Target, thiosulfate sulfurtransferase from Pseudomonadota (possibly one domain of it): MKDAVADPHIVKLDVRDVDEWIAESSSPYGKDFCPRKGRIPGSVWLEWYRMMKPTPTGQMFKSPAEILAECATVGIRRDTPVVVFCFKGARASNTFVALEEAGIRDVRLYLGSWNEWSRDPSLPIDEGLPY
Binder, the 81-residue starting design: MRLIGDDPFYVIRIDFDDGTRFTLIIEADDDDDIEIYALVATDPNGNKFPYDEDNIYDMFRNLLEQLKKEPNVTITIERRQ

Here is the predicted structure of the unmutated complex.
Amino acid sequence: MKDAVADPHIVKLDVRDVDEWIAESSSPYGKDFCPRKGRIPGSVWLEWYRMMKPTPTGQMFKSPAEILAECATVGIRRDTPVVVFCFKGARASNTFVALEEAGIRDVRLYLGSWNEWSRDPSLPIDEGLPY
Amino acid sequence: MRLIGDDPFYVIRIDFDDGTRFTLIIEADDDDDIEIYALVATDPNGNKFPYDEDNIYDMFRNLLEQLKKEPNVTITIERRQ
């Protein structure tokens, strides 16, 4: 992940909920669960639900074309290298499958995610509001 | 000291002749504990259904039932990092 943060050609894709993205909560398990609130530097944001649509029988992935349209809103194309992360890997792993099945060629997964990144005080974060 | 983001994970794809697919994302950590991060079922029409932890048992049951019916299955295992 450190190498990805240093490389502006790799998109760092945060798929956490809005309260985590805006640094209001550190986790889905409590506002102060982690010692720090914020973002991994240079991240772009798509909530993991953006890959899905509701059906009568539950959540289903959007079509490949719909997923690629969502990704395009944050500058991701089929050939864009992408590292996906969330809080502890579960939401990011679902997104990893969605992006690969949609035809994105270089999708990587940071399973440690915000839970791991936020606990090392030597690692940089972006604090406060993202706007 | 562990390096952040260096732990390997596995992508397991189980493909059936009718186009049915099961995709798993798993990690084996240093303590040999196994964690399942994602489970996605693809139907013969290409519709993809992510399961959560509450439904993972039902997905494995469906996989086993499919295996009993279908003698030809392709399993691919890719180690990623």

The target belongs to a family of enzymes that move sulfur from thiosulfate to an acceptor. The site on it mixes grease and charge. Phe96 and Val97 lie on a helix, with the acidic Glu100 and Glu101 just beyond. Met60, Phe61, Leu109 and Tyr110 come from strands, and Leu111 from a loop. The binder meets this surface mostly with its strands: Phe9, Val11, Ile25 and Val40 touch greasy residues, while Arg13, Arg21 and Arg80 form salt bridges with the two glutamates. All structures and outcomes here are computer predictions judged at the interface, not measurements.

Problem: The first step is p.Ala38Ile + p.Val40Tyr + p.Asn47Leu, on neighboring binder strands. Ala38 touches the target's Ser93 and Asn94, Val40 touches Phe61 and Val97, and Asn47 touches Met60. Do larger side chains suit this patch?

Solution: Predicted affinity is far lower, and the starting design stays the reference. Tyr40 keeps its contacts and adds a hydrogen bond to Asn94, but Ile38 loses Asn94, Leu47 trades Met60 for Phe61 and Glu101, and the binder's Lys48 loses its backbone pairing with Phe61. The added bulk probably crowds the patch, though three swaps share the blame.

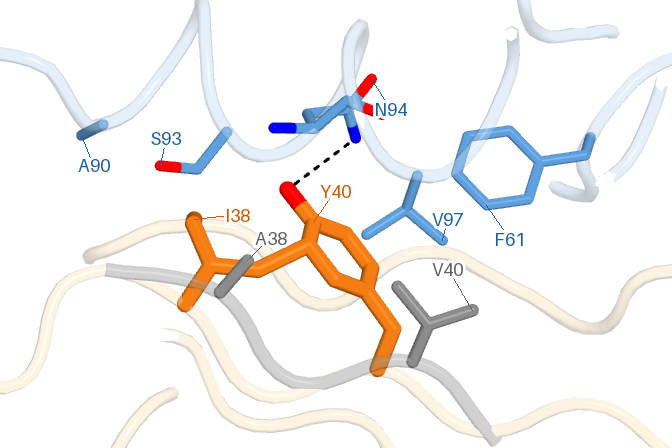
p.Val40Tyr and p.Ala38Ile near the target's Phe61, Ser93, Asn94 and Val97, with the old side chains gray, the new ones orange and the target's residues blue. Here and below, any dashes link polar atoms that lie close in one sampled model; a bond that most other predictions lack is treated as absent in the text.

Problem: Next comes p.Arg21Lys + p.Lys48Gln + p.Phe49Ile + p.Pro50Ile. Arg21 forms a salt bridge with the target's Glu101. On strand 4, Lys48 pairs backbone to backbone with Phe61 and also touches Glu101, Phe49 rests on Met60, and Pro50 covers Met52, Met60 and Phe61. What does the exchange do?

Solution: Predicted affinity is lower, so the reference is kept. Gln48 hydrogen-bonds to Glu101 and to the backbone of Phe61, and Ile50 holds all three of proline's contacts. Lys21, however, has little left of Glu101, and Ile49 has no lasting contact. Losing the aromatic ring over Met60 may contribute.

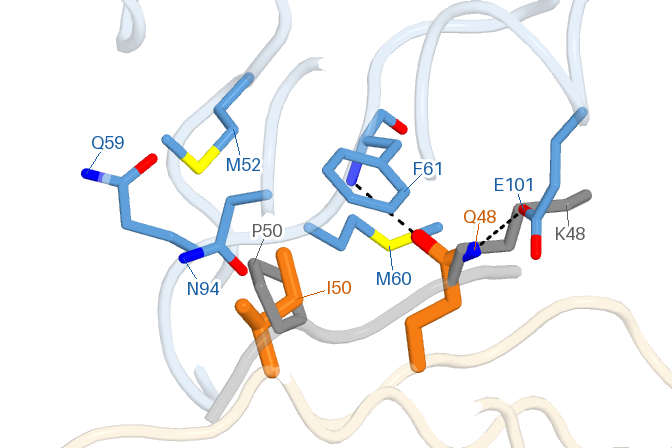
p.Pro50Ile and p.Lys48Gln beside the target's Met52, Met60, Phe61 and Glu101.

Problem: Three swaps fall on the two central strands: p.Val11Trp + p.Thr23Lys + p.Ile25Ala. Val11 touches the target's Phe96, Thr23 touches Val97, and Ile25 spans Ser93, Phe96 and Val97. Can a big ring at 11 make up for a small residue at 25?

Solution: No; predicted affinity is lower, and the reference is unchanged. Trp11 reaches Phe96 and Glu100, and Lys23 gains a salt bridge with Glu101, but Ala25 touches nothing steadily. The binder also settles differently, and Phe9 and Arg13 lose contacts. Alanine is probably too small to fill the space isoleucine held.

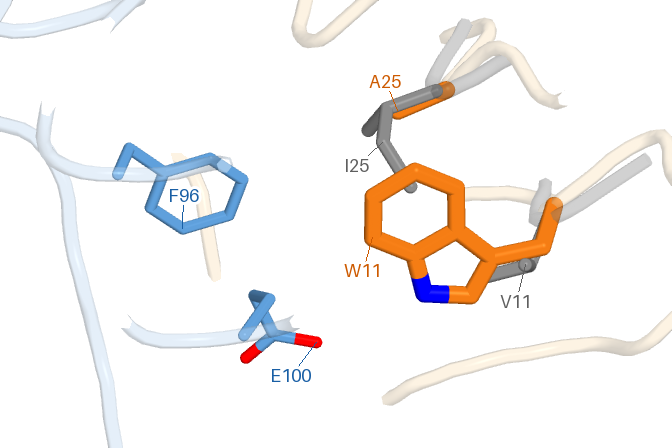
p.Ile25Ala and p.Val11Trp near the target's Phe96 and Glu100, with the old binder laid onto the new placement.

Problem: Now consider p.Phe9Met + p.Lys48Asp + p.Pro50Lys. Phe9, on strand 1, touches the target's Phe96, Leu109 and Leu111. Lys48 and Pro50 have the roles already described. How does the site take a flexible chain at 9 and altered charges on strand 4?

Solution: Predicted affinity is far lower; the reference stands. Met9 keeps the two leucines but not Phe96. Asp48 touches only Met60, and Lys50 only grazes Thr57 and Gln59. The binder shifts as well. A negative charge at 48, near the target's Glu101, is a likely part of the trouble.

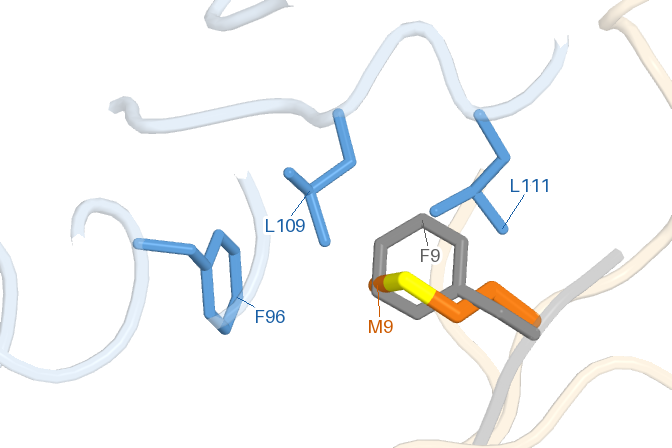
p.Phe9Met facing the target's Phe96, Leu109 and Leu111.

Problem: The next step pairs p.Ile25Met + p.Glu27Lys on strand 2. Ile25 touches the target's Ser93, Phe96 and Val97, while Glu27 lies against Leu111. Is a longer greasy chain, with a reversed charge nearby, tolerated?

Solution: Predicted affinity is lower, and neither swap is kept. Met25 holds all three of isoleucine's contacts, so position 25 offers no obvious explanation. Lys27 loses most of its hold on Leu111, and Val11 drops Phe96. Those losses may matter, but the pair can't be separated.

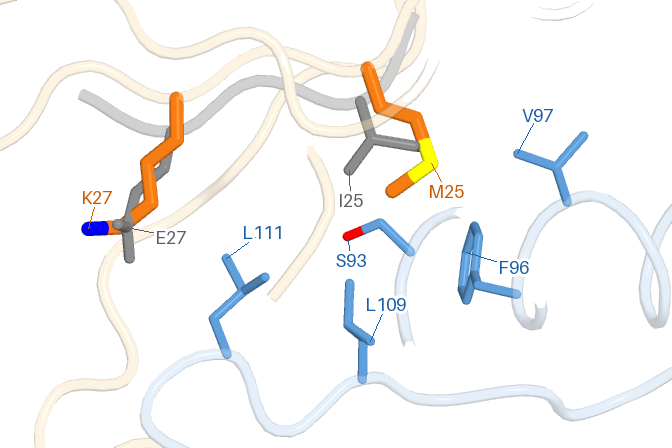
p.Ile25Met and p.Glu27Lys near the target's Ser93, Phe96, Val97 and Leu111.

Problem: Take p.Val11Phe + p.Arg21Asn. Val11 touches the target's Phe96, and Arg21 forms its salt bridge with Glu101. What follows from a ring in one place and a lost charge in the other?

Solution: Predicted affinity is far lower, and the reference stays put. Phe11 still meets Phe96, but the binder's Phe9 loses Phe96 and Leu109, and Arg13 loses Glu100. Asn21 makes no steady contact, although Lys48 picks up a salt bridge with Glu101. The larger ring may crowd its neighbors.

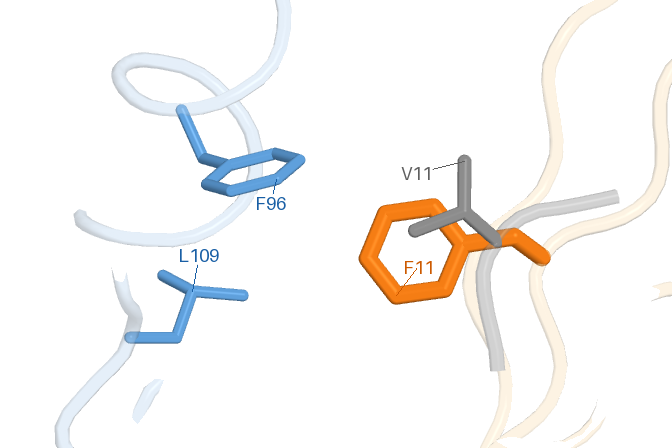
p.Val11Phe beside the target's Phe96 and Leu109.

Problem: Four swaps arrive together: p.Gly5Ser + p.Glu27Gln + p.Lys48Ser + p.Lys69Ser. Gly5, in a loop, grazes the target's Tyr110 and Glu116; Glu27 touches Leu111; Lys48 pairs with Phe61 and touches Glu101; Lys69, on the helix, touches nothing. Do smaller or neutral groups serve here?

Solution: Predicted affinity is higher, and all four swaps enter the reference. The backbone of Ser5 hydrogen-bonds to Glu116, Gln27 keeps Leu111, and Ser48 keeps the Phe61 pairing while hydrogen-bonding to Glu101. Arg21 loses its salt bridge. The new hydrogen bonds may help, but the credit can't be divided.

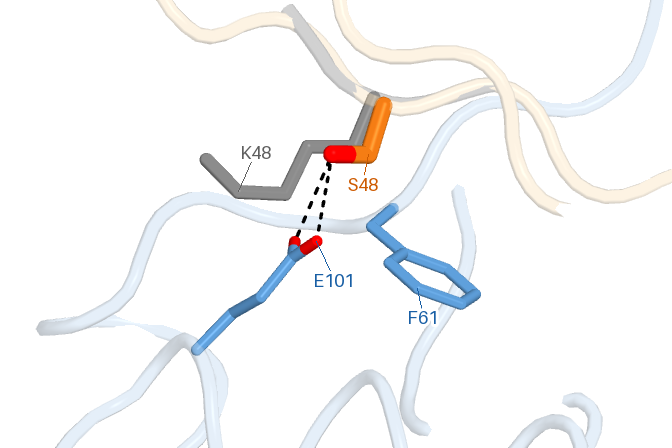
p.Lys48Ser near the target's Phe61 and Glu101.

Problem: With that reference, the step is p.Phe9Tyr + p.Val40Thr + p.Phe49Leu. Phe9 touches the target's Phe96, Leu109 and Leu111; Val40 touches Phe61 and Val97; Phe49 touches Met60. How much polarity does this surface accept?

Solution: Predicted affinity is lower, and the reference holds. Tyr9 hydrogen-bonds to the backbone of Leu109 but loses Phe96, Thr40 loses Phe61, and Leu49 loses its steady contact. Ser48 also gives up both hydrogen bonds. Weaker greasy contact is the likely reason.

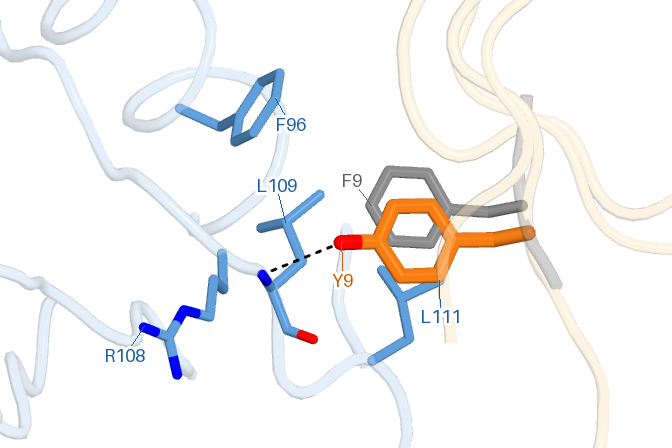
p.Phe9Tyr near the target's Phe96, Leu109 and Leu111.

Problem: On strand 4, consider p.Ser48Lys + p.Phe49Trp. Ser48 pairs with the target's Phe61 and hydrogen-bonds to Glu101, while Phe49 rests on Met60. Does restoring lysine beside a wider ring change anything?

Solution: Predicted affinity is about the same, so the reference keeps Ser48 and Phe49. Trp49 spreads over Thr55, Gln59 and Met60, Lys48 keeps the backbone pairing and touches Glu101, and Arg21 regains its salt bridge. These extra contacts bring no predicted gain, and nothing in them explains why.

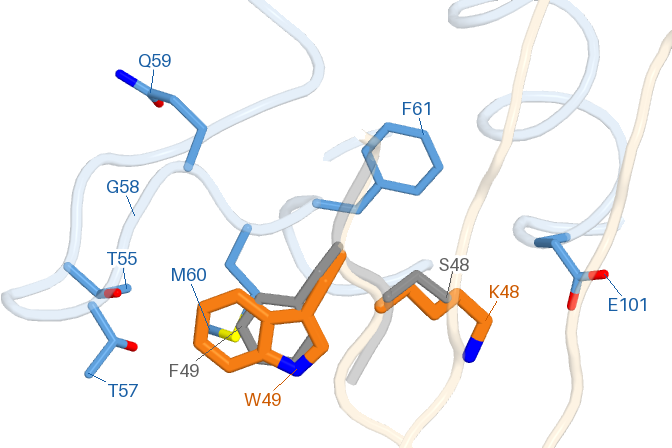
p.Phe49Trp and p.Ser48Lys near the target's Thr55, Gln59, Met60, Phe61 and Glu101.

Problem: The swaps p.Ile26Val + p.Asn62Leu lie on strand 2 and the helix. Neither old residue has steady contact with the target. Can such positions matter at all?

Solution: They appear to: predicted affinity is higher, and both swaps join the reference. Val26 and Leu62 still don't touch the target; the only contact gained is between the binder's Ala38 and the target's Asn94. The contacts don't explain the result, though an effect through the binder's own fold is possible.

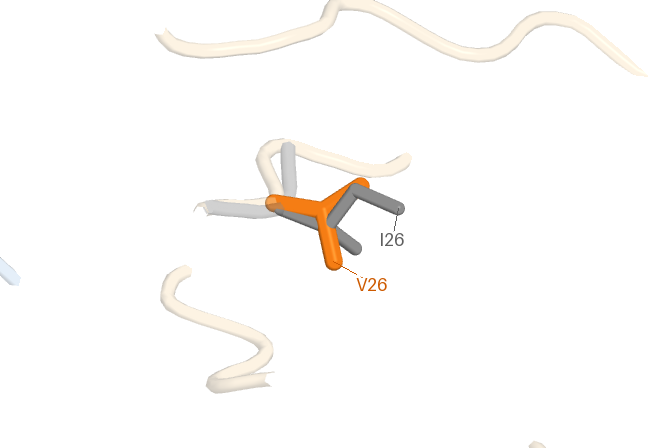
p.Ile26Val, with no target residue close enough to be drawn.

Problem: This step is p.Ser5Lys + p.Gln27Val + p.Glu53Trp. Ser5 touches the target's Tyr110 and hydrogen-bonds to Glu116, Gln27 touches Leu111, and Glu53, on the helix, touches Ala90. What does the trade bring?

Solution: Predicted affinity is essentially unchanged, and the reference stays. Val27 still meets Leu111, and Trp53 reaches Trp48, Ala90 and Arg91. Lys5 makes no steady contact, the binder shifts, and its Leu3 and Ile4 lose Glu116. Tryptophan's broad contact may offset what the loop loses.

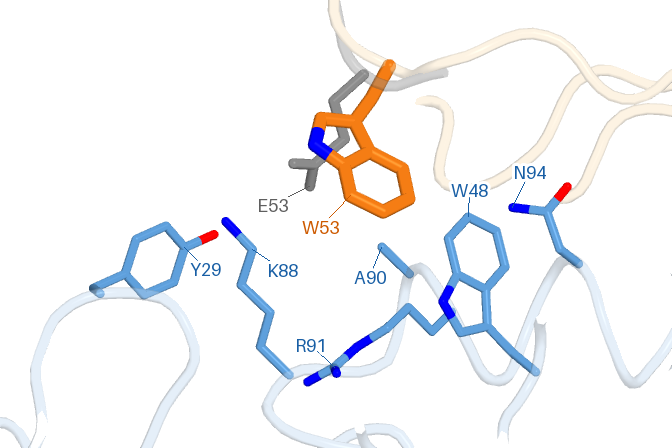
p.Glu53Trp near the target's Trp48, Ala90 and Arg91.

Problem: Now p.Leu3Phe + p.Ile4Ser + p.Ile25Val + p.Phe49Tyr. Leu3 touches the target's Glu116; Ile4 touches Leu111 and Gly112, and its backbone hydrogen-bonds to Glu116. Ile25 and Phe49 have the contacts already given. Does the interface notice?

Solution: Hardly; predicted affinity is about level, and no swap is adopted. Phe3 and Ser4 only skim Glu116, Val25 keeps Ser93 alone, and Tyr49 keeps Met60. Valine stays greasy and tyrosine aromatic, which may be why these changes are tolerated.

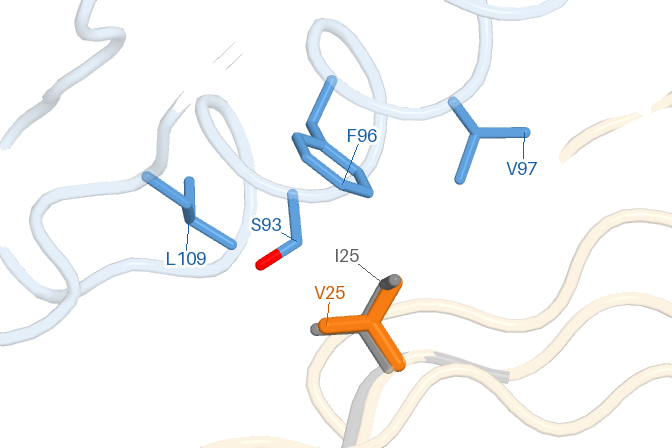
p.Ile25Val near the target's Ser93, Phe96 and Val97.

Problem: Look at p.Arg13Ala + p.Phe49Leu + p.Gln81Arg. Arg13, on strand 1, forms a salt bridge with the target's Glu100. Phe49 touches Met60, and Gln81, at the chain's end, touches nothing. What is the cost, if any?

Solution: It is large: predicted affinity is far lower, and the reference is retained. Ala13 and Arg81 make no steady contact, while Leu49 still reaches Met60. The likeliest loss is the positive charge facing Glu100, though the swaps were not tried apart.

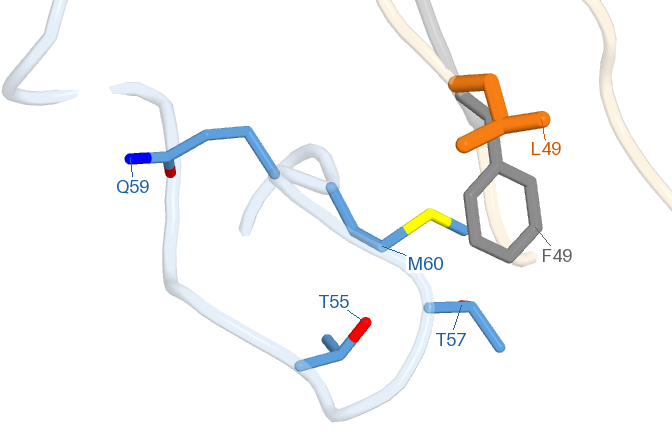
p.Phe49Leu beside the target's Met60 and Gln59.

Problem: The pair p.Val40Leu + p.Pro50Ser changes strands 3 and 4. Val40 touches the target's Phe61 and Val97, and Pro50 touches Phe61. Can hydrogen bonding replace proline's greasy surface?

Solution: Not here, it seems: predicted affinity is lower, and the reference stays as it is. Leu40 keeps both contacts. Ser50 pairs backbone to backbone with Gln59 and hydrogen-bonds to Asn94, but leaves Phe61. The lost greasy contact may outweigh the new bonds.

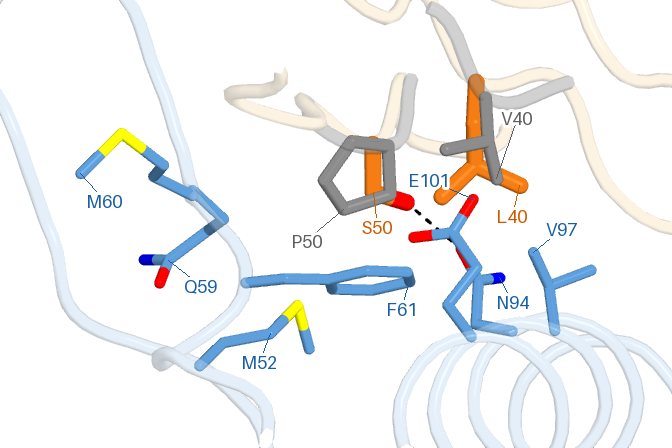
p.Pro50Ser and p.Val40Leu near the target's Gln59, Phe61, Asn94 and Val97.

Problem: Four swaps again: p.Arg13Lys + p.Tyr37Phe + p.Arg80Lys + p.Gln81Tyr. Both arginines form salt bridges with the target's Glu100, and Arg80 also touches Phe96 and hydrogen-bonds to the backbone of Val107. Tyr37 touches Gly89 and Leu111; Gln81 touches nothing. Will lysine do arginine's job?

Solution: Predicted affinity holds about steady, and the reference keeps its arginines. Lys13 and Tyr81 make no steady contact, Lys80 keeps only Phe96, and Phe37 keeps both of tyrosine's contacts. Lysine's positive charge may still suit the acidic surroundings without a formed salt bridge.

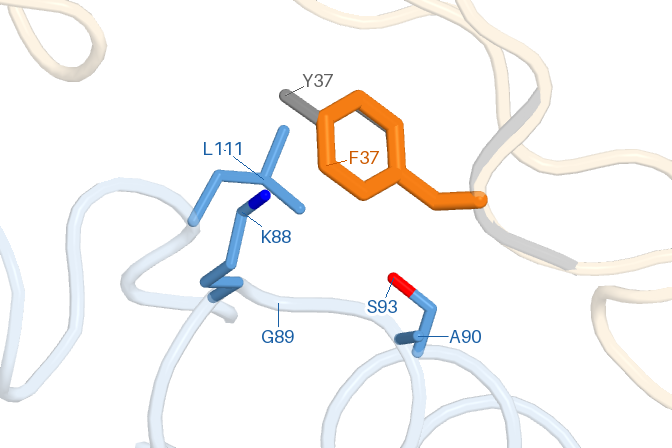
p.Tyr37Phe near the target's Gly89 and Leu111.

Problem: Consider p.Leu3Phe + p.Ala41Arg + p.Asn55Glu. Leu3 touches the target's Glu116; Ala41, on strand 3, and Asn55, on the helix, touch nothing. What can be expected?

Solution: Predicted affinity is higher, and the reference takes on all three swaps. Yet none of the new residues has steady contact with the target, and Ile4 loses its backbone hydrogen bond to Glu116. The contacts leave this gain unexplained.

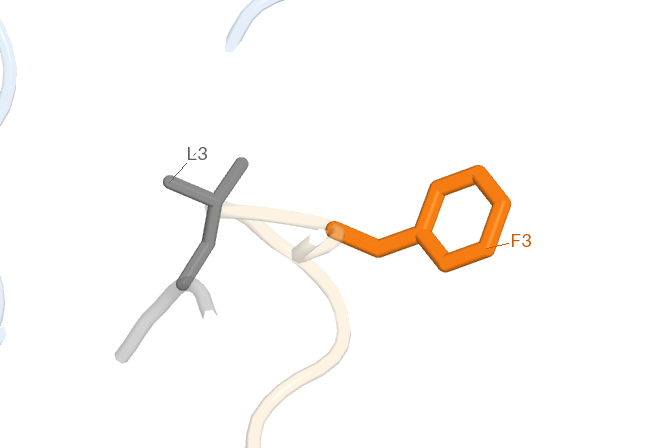
p.Leu3Phe, with the old binder laid onto the new placement and no target residue close enough to be drawn.

Problem: The step p.Ile4Phe + p.Phe9Lys + p.Arg80Tyr touches both edges of strand 1 and strand 5. In the reference, Ile4 meets the target's Tyr110 and Trp117; Phe9 and Arg80 keep the contacts already described. What happens to the greasy and charged pockets?

Solution: Predicted affinity is lower, and the reference is unaltered. Phe4 has no steady contact, Lys9 keeps only Leu111, and Tyr80 keeps only Phe96. A charged lysine probably suits the greasy surface around Phe96 and Leu109 poorly.

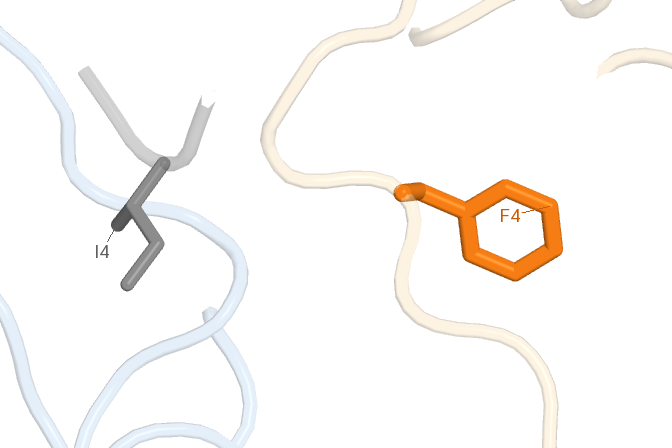
p.Ile4Phe, with the old binder laid onto the new placement and no target residue close enough to be drawn.

Problem: Next is p.Arg2Asp + p.Ala38Met. Arg2, near the chain's start, grazes the target's Glu116, and Ala38 touches Ser93 and Asn94. Is there room for a longer chain at 38?

Solution: There seems to be: predicted affinity is about equal, and the reference remains. Met38 keeps both contacts, Asp2 makes none, and Ile4 gains Leu123. Methionine's flexibility may let it fit.

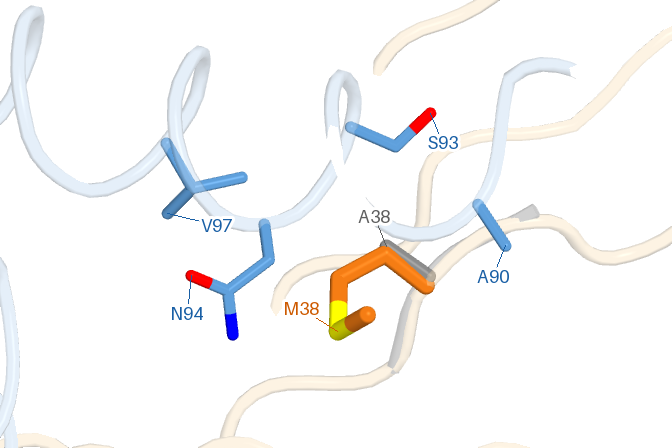
p.Ala38Met near the target's Ser93 and Asn94.

Problem: Finally for strand 4, the helix and strand 5 together, p.Pro50Gly + p.Glu53Pro + p.Arg80Ile. Pro50 touches the target's Phe61, Glu53 touches Ala90, and Arg80 holds Glu100, Phe96 and the backbone of Val107. Which contacts survive?

Solution: Few do; predicted affinity is lower, and the reference is not replaced. Gly50 pairs backbone to backbone with Gln59 but leaves Phe61, Pro53 touches Trp48 and Ala90, and Ile80 has no steady contact. Isoleucine has no charge to offer Glu100, a probable part of the loss.

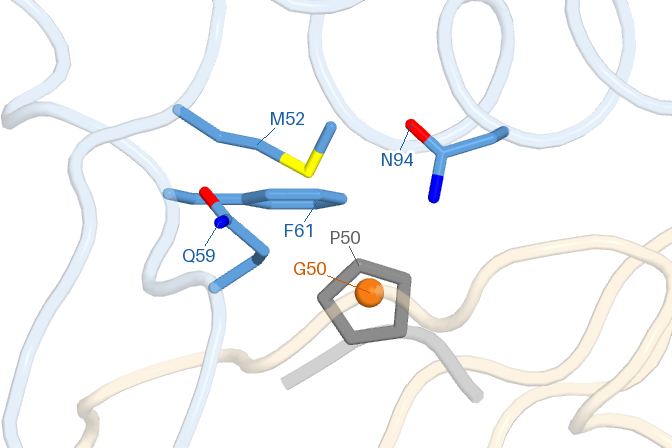
p.Pro50Gly near the target's Gln59 and Phe61.

The overall best is therefore the reference formed at the step with p.Leu3Phe + p.Ala41Arg + p.Asn55Glu, which also carries the two earlier sets of adopted swaps. Its predicted affinity is far higher than the starting design's.

Binder, the final design: MRFISDDPFYVIRIDFDDGTRFTLIVQADDDDDIEIYALVRTDPNGNSFPYDEDEIYDMFRLLLEQLKSEPNVTITIERRQ

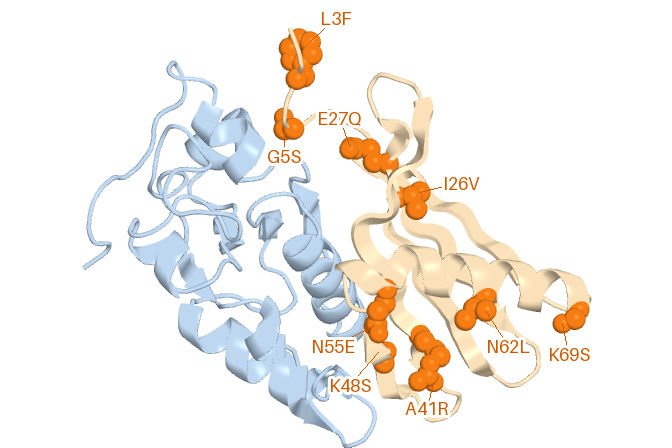
The whole final complex, with the target pale blue, the binder pale orange, and side chains that differ from the start shown as orange spheres.

What does this target want from a binder? Every step combined swaps, so these are leanings. The predictions favor phenylalanine at 9, against Phe96, Leu109 and Leu111; methionine, tyrosine and lysine there all came with losses. They favor compact valine at 11 and 40, and a branched greasy residue, isoleucine or valine, at 25. At 49 an aromatic ring over Met60 looks safer than leucine or isoleucine. Proline at 50 is best left alone.

Near Glu100, positions 13 and 80 call for positive charge: lysine passes at both in one combined step, while neutral replacements accompany losses. At 48, serine and lysine both serve, but aspartate is a poor prospect beside Glu101. Position 27 accepts glutamine or valine against Leu111, and 37 accepts tyrosine or phenylalanine. Avoid crowding the central strands or putting charge into the greasy center. Lastly, two of the predicted gains came with swaps mostly away from the target, so residues outside the interface deserve attention too, even where contacts can't say why.